# Minibinder designs against major fimbrial subunit SMF-1

The target is the major fimbrial subunit SMF-1 from Pseudomonadota.

Target sequence: MKKTLLTAALAIAGLASFASAHAADGTIEFTGNITANTCSINGGNGGENFTVALPTVSTKALETAGSTAGRTPFKIALNGCTTDQPVSVHFEGGPTVSQETGRLTVDAGGATKVELGLLNDSFGEIKAGAAIGQQNSQTVNLANGKADLDYFVEYHSLGGATAGAANSRVQYSISYQ

Starting minibinder: DINYREVLLAAGKSPEEIEEFRAENKREAARVLAELGGPDSEAVAEEFRRRLRELLARWVARP

Every structure and binding outcome here is a computed prediction, with no experimental measurement behind it.

## Design 1: A45P

The first swap puts proline at Ala45 in the binder's third helix, where the alanine only grazes target Arg71 and Phe123. The predicted verdict on A45P is strongly detrimental, so the starting design remains the running best.

The variant has no reliably modelled position on the target. Proline restricts the backbone and cannot donate a helical hydrogen bond, but whether that matters here is unclear.

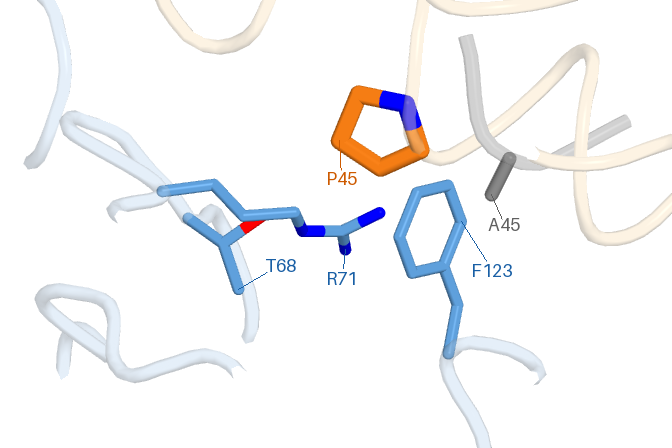
A45P near target Thr68, Arg71 and Phe123, with the old side chain in gray, the new one in orange and target residues in blue. The close-ups each come from a single predicted structure, whose polar contacts are dashed; only those that persist from model to model count as bonds in the text.

## Design 2: D40Q

Binder Asp40 lies in the loop between the second and third helices and has no steady contact with the target. Should D40Q be adopted, the target is predicted to be held far more weakly, so the swap is dropped.

No dependable complex emerges, and the contacts do not explain why. Aspartate often shapes a turn or caps a helix, which the longer, neutral glutamine may do less well.

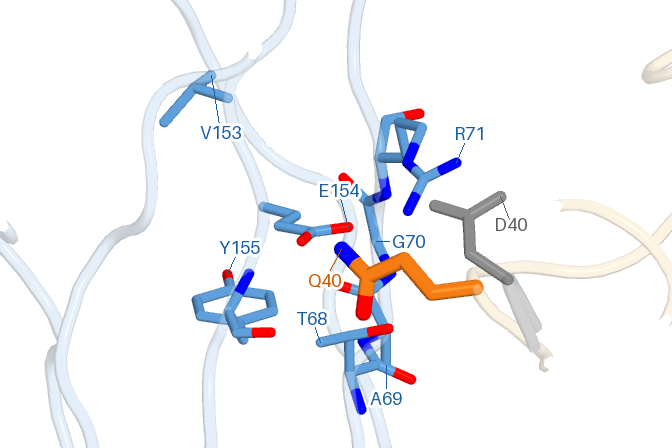
D40Q laid onto the earlier design's pose, near target Gly70, Arg71 and Glu154.

## Design 3: K26H and F48Y

Lys26, in the binder's second helix, forms a salt bridge with target Asp150 while sitting near the like-charged target Lys75. Phe48, in the third helix, rests against target Ser122 and Phe123. Together, K26H and F48Y seem to hurt predicted binding badly, and neither is kept.

The binder's placement becomes uncertain. Histidine is shorter than lysine and mostly uncharged, so it probably gives up the salt bridge, while tyrosine brings a hydroxyl into a largely nonpolar contact. Either could be responsible.

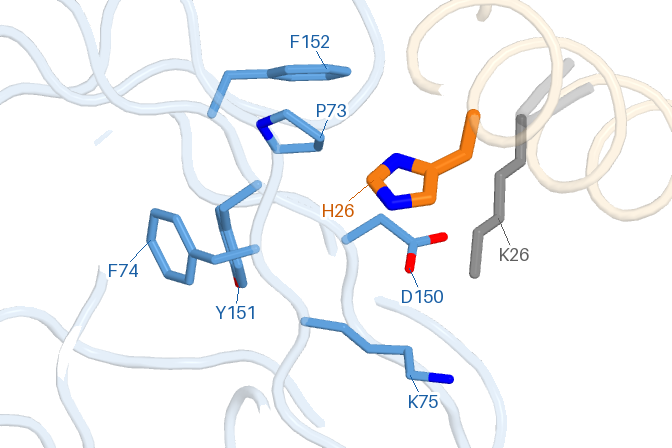
K26H near target Lys75, Asp150 and Phe152.

## Design 4: L52F

Leu52, in the binder's third helix, lies against target Ser122. Predicted affinity for the L52F variant goes down sharply, and the running best is unchanged.

The model cannot settle on a bound arrangement. A rigid aromatic ring may be too bulky beside the small serine, and it offers no good partner for the serine's polar groups.

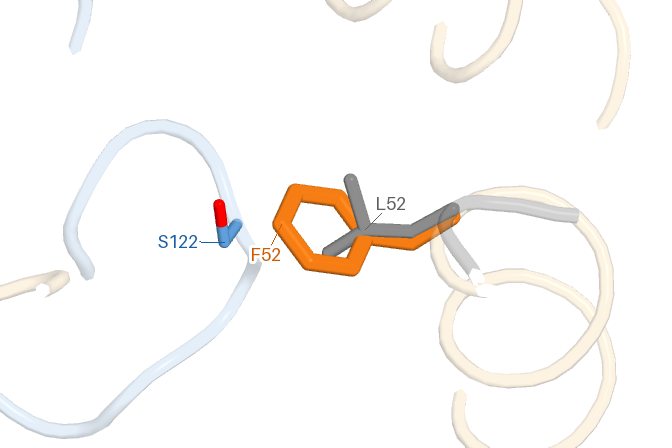
L52F laid onto the earlier design's pose, beside target Ser122.

## Design 5: R5E and R22E

Arg5, in the binder's first helix, touches target Thr139 and hydrogen bonds to Asn141. Arg22, in the second helix, forms salt bridges with target Asp121 and Asp150, lies against Val140 and hydrogen bonds to the backbone of Asp148. With R5E and R22E evaluated together, the result is a far looser predicted binder than the running best, and both are discarded.

There is no trustworthy pose to inspect. Glutamate at position 22 would face the target's aspartates with their own charge, a plausible cause, though this design cannot separate the two swaps.

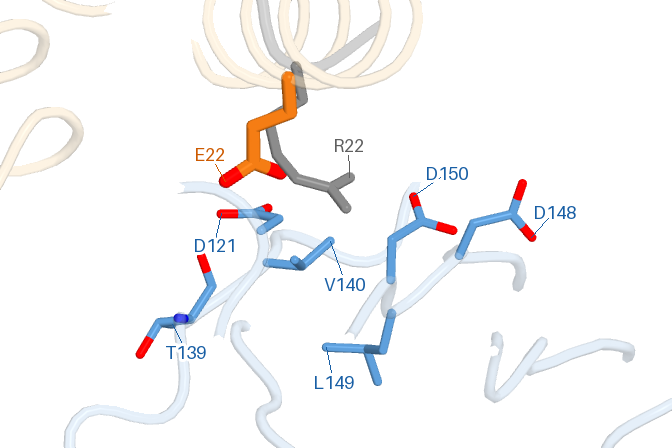
R22E laid onto the earlier design's pose, near target Asp121, Val140, Asp148 and Asp150.

## Design 6: Y4N

Tyr4, in the binder's first helix, leans against target Asp121 and hydrogen bonds to it. It would seem that Y4N leaves predicted affinity much lower, so tyrosine stays.

The variant finds no convincing docking position. Asparagine can donate hydrogen bonds, but it probably lacks the reach and broad surface that tyrosine presents to Asp121.

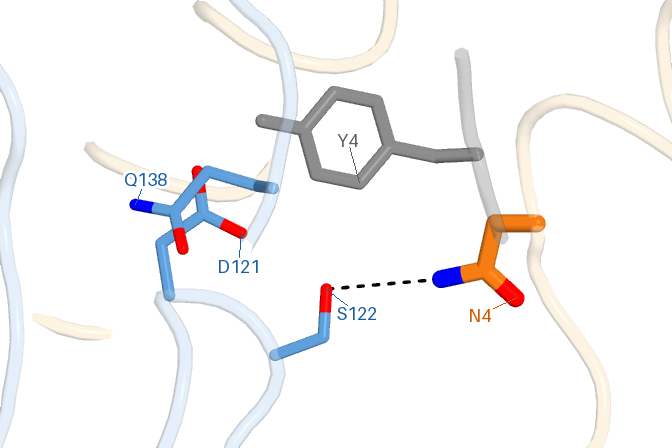
Y4N near target Asp121, Ser122 and Gln138.

## Design 7: R22N

This swap changes binder Arg22 alone, the residue that links target Asp121 and Asp150 and also contacts Val140 and the Asp148 backbone. The computed verdict on R22N is heavily detrimental, and it is not carried forward.

The complex is again poorly defined. Asparagine adds no negative charge, so simply losing arginine's length and positive charge appears to be costly. That reading also fits the earlier design with glutamate here.

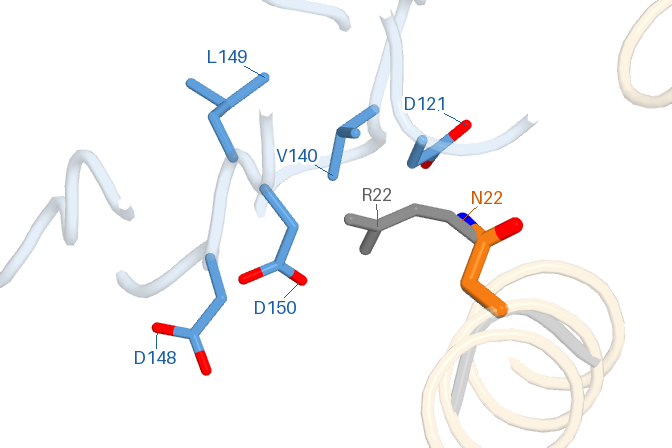
R22N laid onto the earlier design's pose, near target Asp121, Val140, Asp148 and Asp150.

## Design 8: A45L

Binder Ala45, with its light touch on target Arg71 and Phe123, becomes leucine. Should A45L be adopted, the modelled hold on the target is far weaker, so the starting design is still the running best.

No credible binding geometry results. Leucine might crowd this spot, but the sparse contacts of alanine give little to go on.

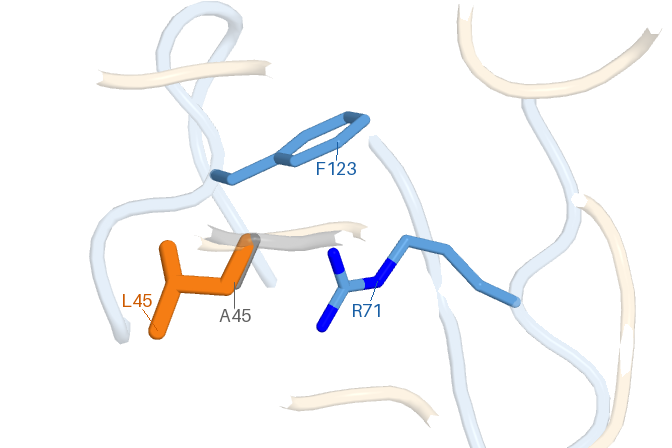
A45L laid onto the earlier design's pose, near target Arg71 and Phe123.

## Design 9: L52Q

Binder Leu52, which rests against target Ser122, becomes glutamine. L52Q seems to help predicted binding greatly, and this design becomes the running best.

Gln52 hydrogen bonds to Ser122. A flexible polar side chain likely suits the serine better than either leucine or phenylalanine. Elsewhere, binder Asp1 gains a hydrogen bond to target Asn120 and binder Pro39 meets target Ala61, so the benefit may extend beyond the swapped site.

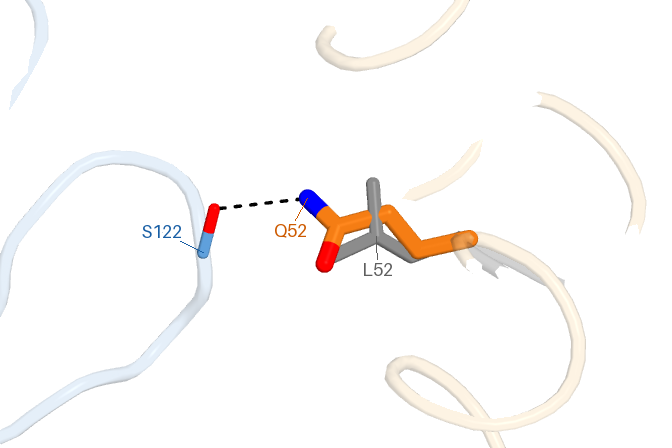
L52Q beside target Ser122.

## Design 10: Y4E

With Gln52 in place, glutamate replaces binder Tyr4, the hydrogen-bonding neighbor of target Asp121. Predicted affinity for the Y4E variant falls steeply, and the swap is left behind.

The prediction yields no firm pose. Glutamate would put a negative charge beside Asp121 and, like asparagine, it removes the ring. Both results suggest that tyrosine's shape and hydroxyl matter here.

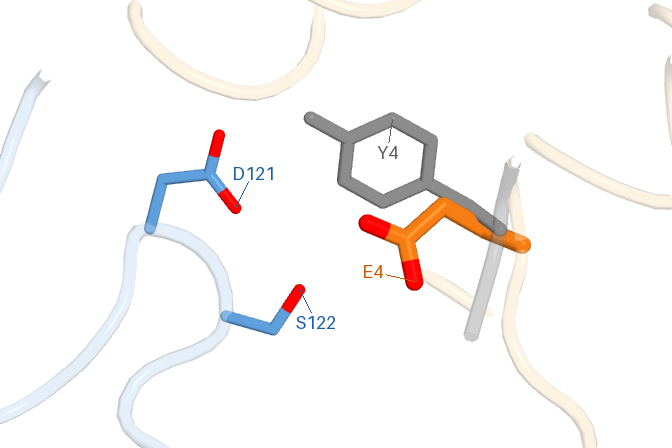
Y4E laid onto the earlier design's pose, near target Asp121 and Ser122.

## Design 11: L33V

In the running best, Leu33 of the binder's second helix nestles against target Arg71, Phe123 and Phe152. The swap under evaluation is L33V, and the result is a looser predicted binder than the running best, so it is not kept.

Val33 only brushes Phe123. Binder Pro39 also loses target Ala61, and binder Lys26 no longer sits close to target Lys75. Valine is probably too short to reach across this aromatic patch.

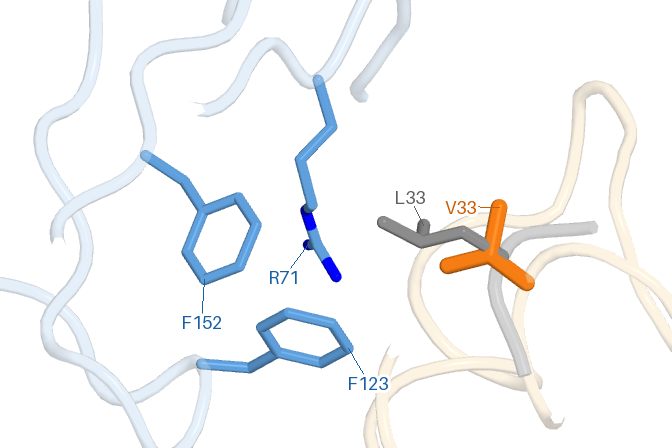
L33V near target Arg71, Phe123 and Phe152.

## Design 12: D40N

In the running best, binder Asp40 lies against target Arg71 and hydrogen bonds to its backbone, with the like-charged target Glu154 nearby. It would seem that D40N leaves computed affinity far lower, and aspartate is retained.

The binder adopts a different pose, in which Asn40 touches target Phe50, Phe74 and Lys75 and hydrogen bonds to the Lys75 backbone. Since asparagine is nearly the same size as aspartate, the carboxylate itself may help hold the loop in its original arrangement.

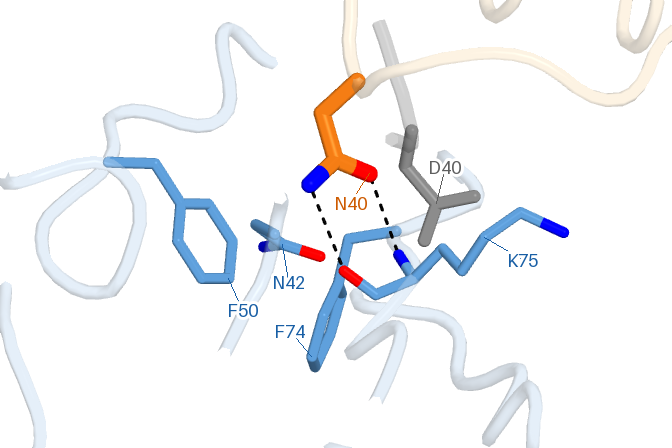
D40N with the old binder laid onto the new pose, near target Phe50, Phe74 and Lys75.

## Design 13: D40P

Proline now replaces binder Asp40, the loop residue bonded to the backbone of target Arg71. The predicted verdict on D40P is severely detrimental, and the L52Q design remains the running best.

The bound position cannot be assigned with confidence. Proline constrains the loop and, like glutamine and asparagine, lacks the carboxylate, which may be the common cause.

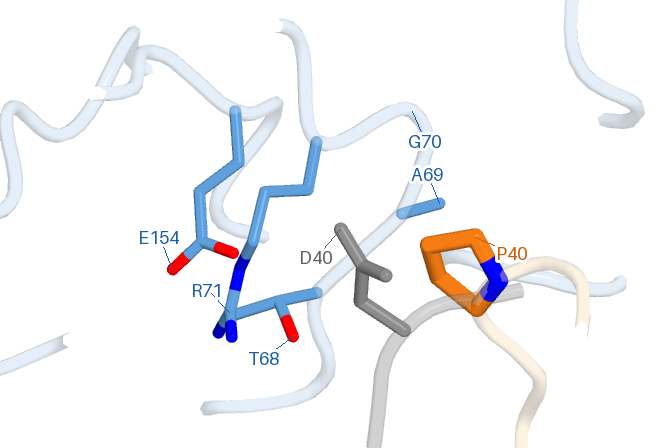
D40P near target Gly70, Arg71 and Glu154.

## Design 14: R5F

Binder Arg5 touches target Thr139 and hydrogen bonds to Asn141. Should R5F be adopted, the target is expected to be held more tightly. The swap joins L52Q in the running best.

Phe5 spreads over target Pro86, Thr139, Val140 and Asn141, suggesting that this uncharged patch rewards a broad nonpolar surface more than arginine's hydrogen bond. Binder Glu19 now touches target Asn141 and bonds to its backbone, and binder Val44 reaches target Phe123.

In exchange, the hydrogen bonds from binder Asp1 to target Asn120 and from binder Asn25 to the target Asp121 backbone disappear. So does the like-charge approach of binder Lys26 to target Lys75.

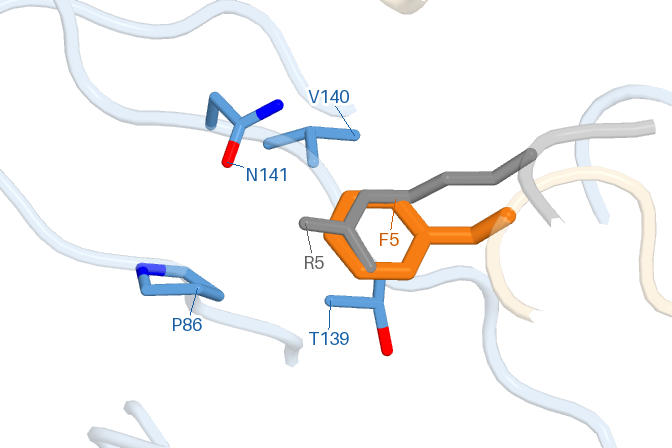
R5F near target Pro86, Thr139, Val140 and Asn141.

## Design 15: A29R

Ala29, in the binder's second helix, sits against target Phe123. A29R seems to help modelled binding, and it is added to the running best.

Arg29 lies along target Phe123 and Phe152, hydrogen bonds to the Asp121 backbone and forms a salt bridge with Asp150. Arginine probably fits because its long stem can cover the rings while its charged tip reaches the polar groups beside them.

Binder Arg22 gives up its salt bridge with target Asp121. Meanwhile, binder Ala45 closes in on target Phe123, and binder Arg49 bonds to the backbone of target Ser122 and Phe123.

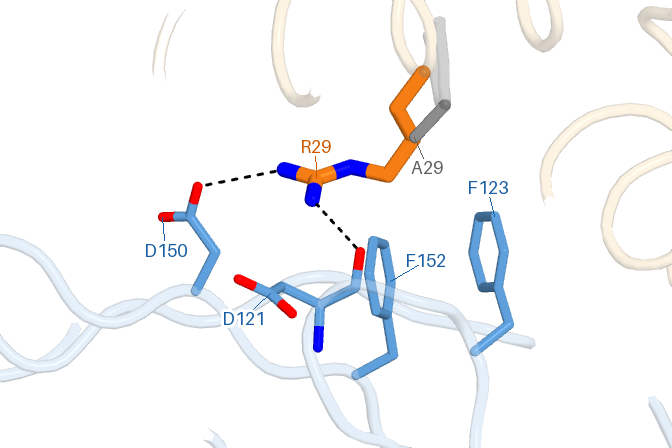
A29R near target Asp121, Phe123, Asp150 and Phe152.

## Design 16: L33M and A45P

Binder Leu33 and Ala45 both contact target Phe123 in the running best. Predicted affinity for the variant with L33M and A45P goes up, and both swaps are kept.

Met33 rests on target Phe152, while Pro45 fits against target Arg71 and Phe123. In the intervening binder loop, Pro39 gains contact with target Pro73 and Asp40 with target Gly70. Methionine has the reach that valine lacks, and proline may be tolerated this close to the start of a helix.

Neither swap can take the credit alone. A45P by itself is strongly unfavorable in the starting design, so its effect appears to depend on the surrounding sequence.

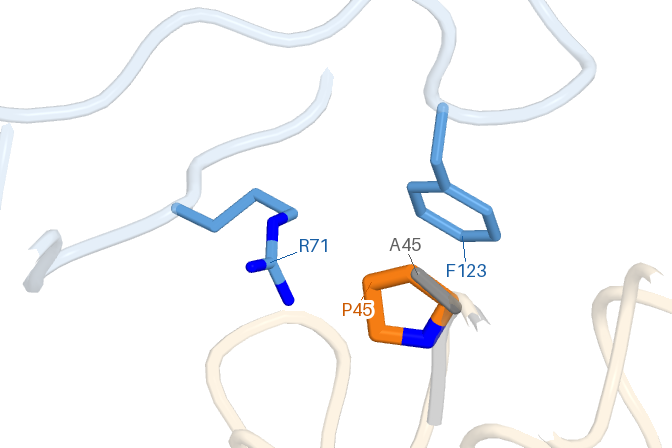
A45P near target Arg71 and Phe123.

## The final design

The overall best is design 16, carrying R5F, A29R, L33M, A45P and L52Q. It is predicted to bind far better than the start, and its interface is modelled with confidence.

Final sequence: DINYFEVLLAAGKSPEEIEEFRAENKRERARVMAELGGPDSEAVPEEFRRRQRELLARWVARP

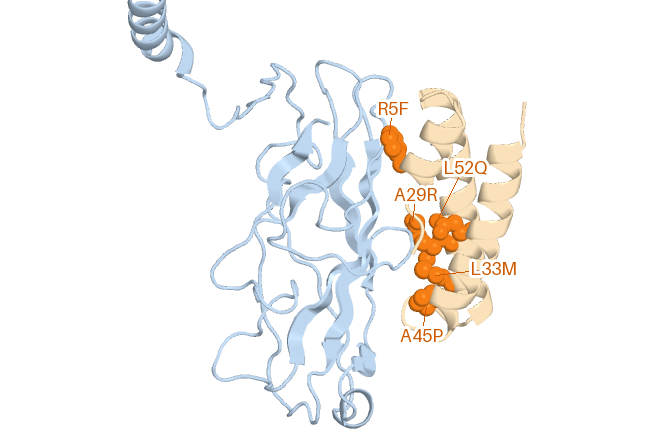
The whole final complex, with the target in pale blue, the binder in pale orange and the side chains that differ from the start as orange spheres.

## What SMF-1 wants from a binder

The predictions favor a binder that surrounds the target loop from Asp121 to Phe123. That means tyrosine at binder position 4 for target Asp121, and a flexible hydrogen-bonding side chain, glutamine, at position 52 for target Ser122. Binder Val44, Pro45 and Phe48 give target Phe123 nonpolar cover, while binder Arg49 bonds to the loop's backbone.

Along the second helix, they favor long, positive side chains at positions 22, 26 and 29, facing the acidic surface around target Asp148 and Asp150. Position 33 suits a nonpolar residue long enough to reach target Phe152. Position 5 suits an aromatic ring over target Pro86 and Thr139 to Asn141, and the loop beside target Gly70 and Arg71 does best with aspartate at position 40.

The predictions argue against replacing binder Tyr4 or Asp40, shortening positions 22 or 33, placing a bulky ring at 52, or turning negative charge toward the target's aspartates. Position 45 calls for caution: leucine and proline are each unfavorable in the starting sequence, and proline is supported only alongside the other retained swaps.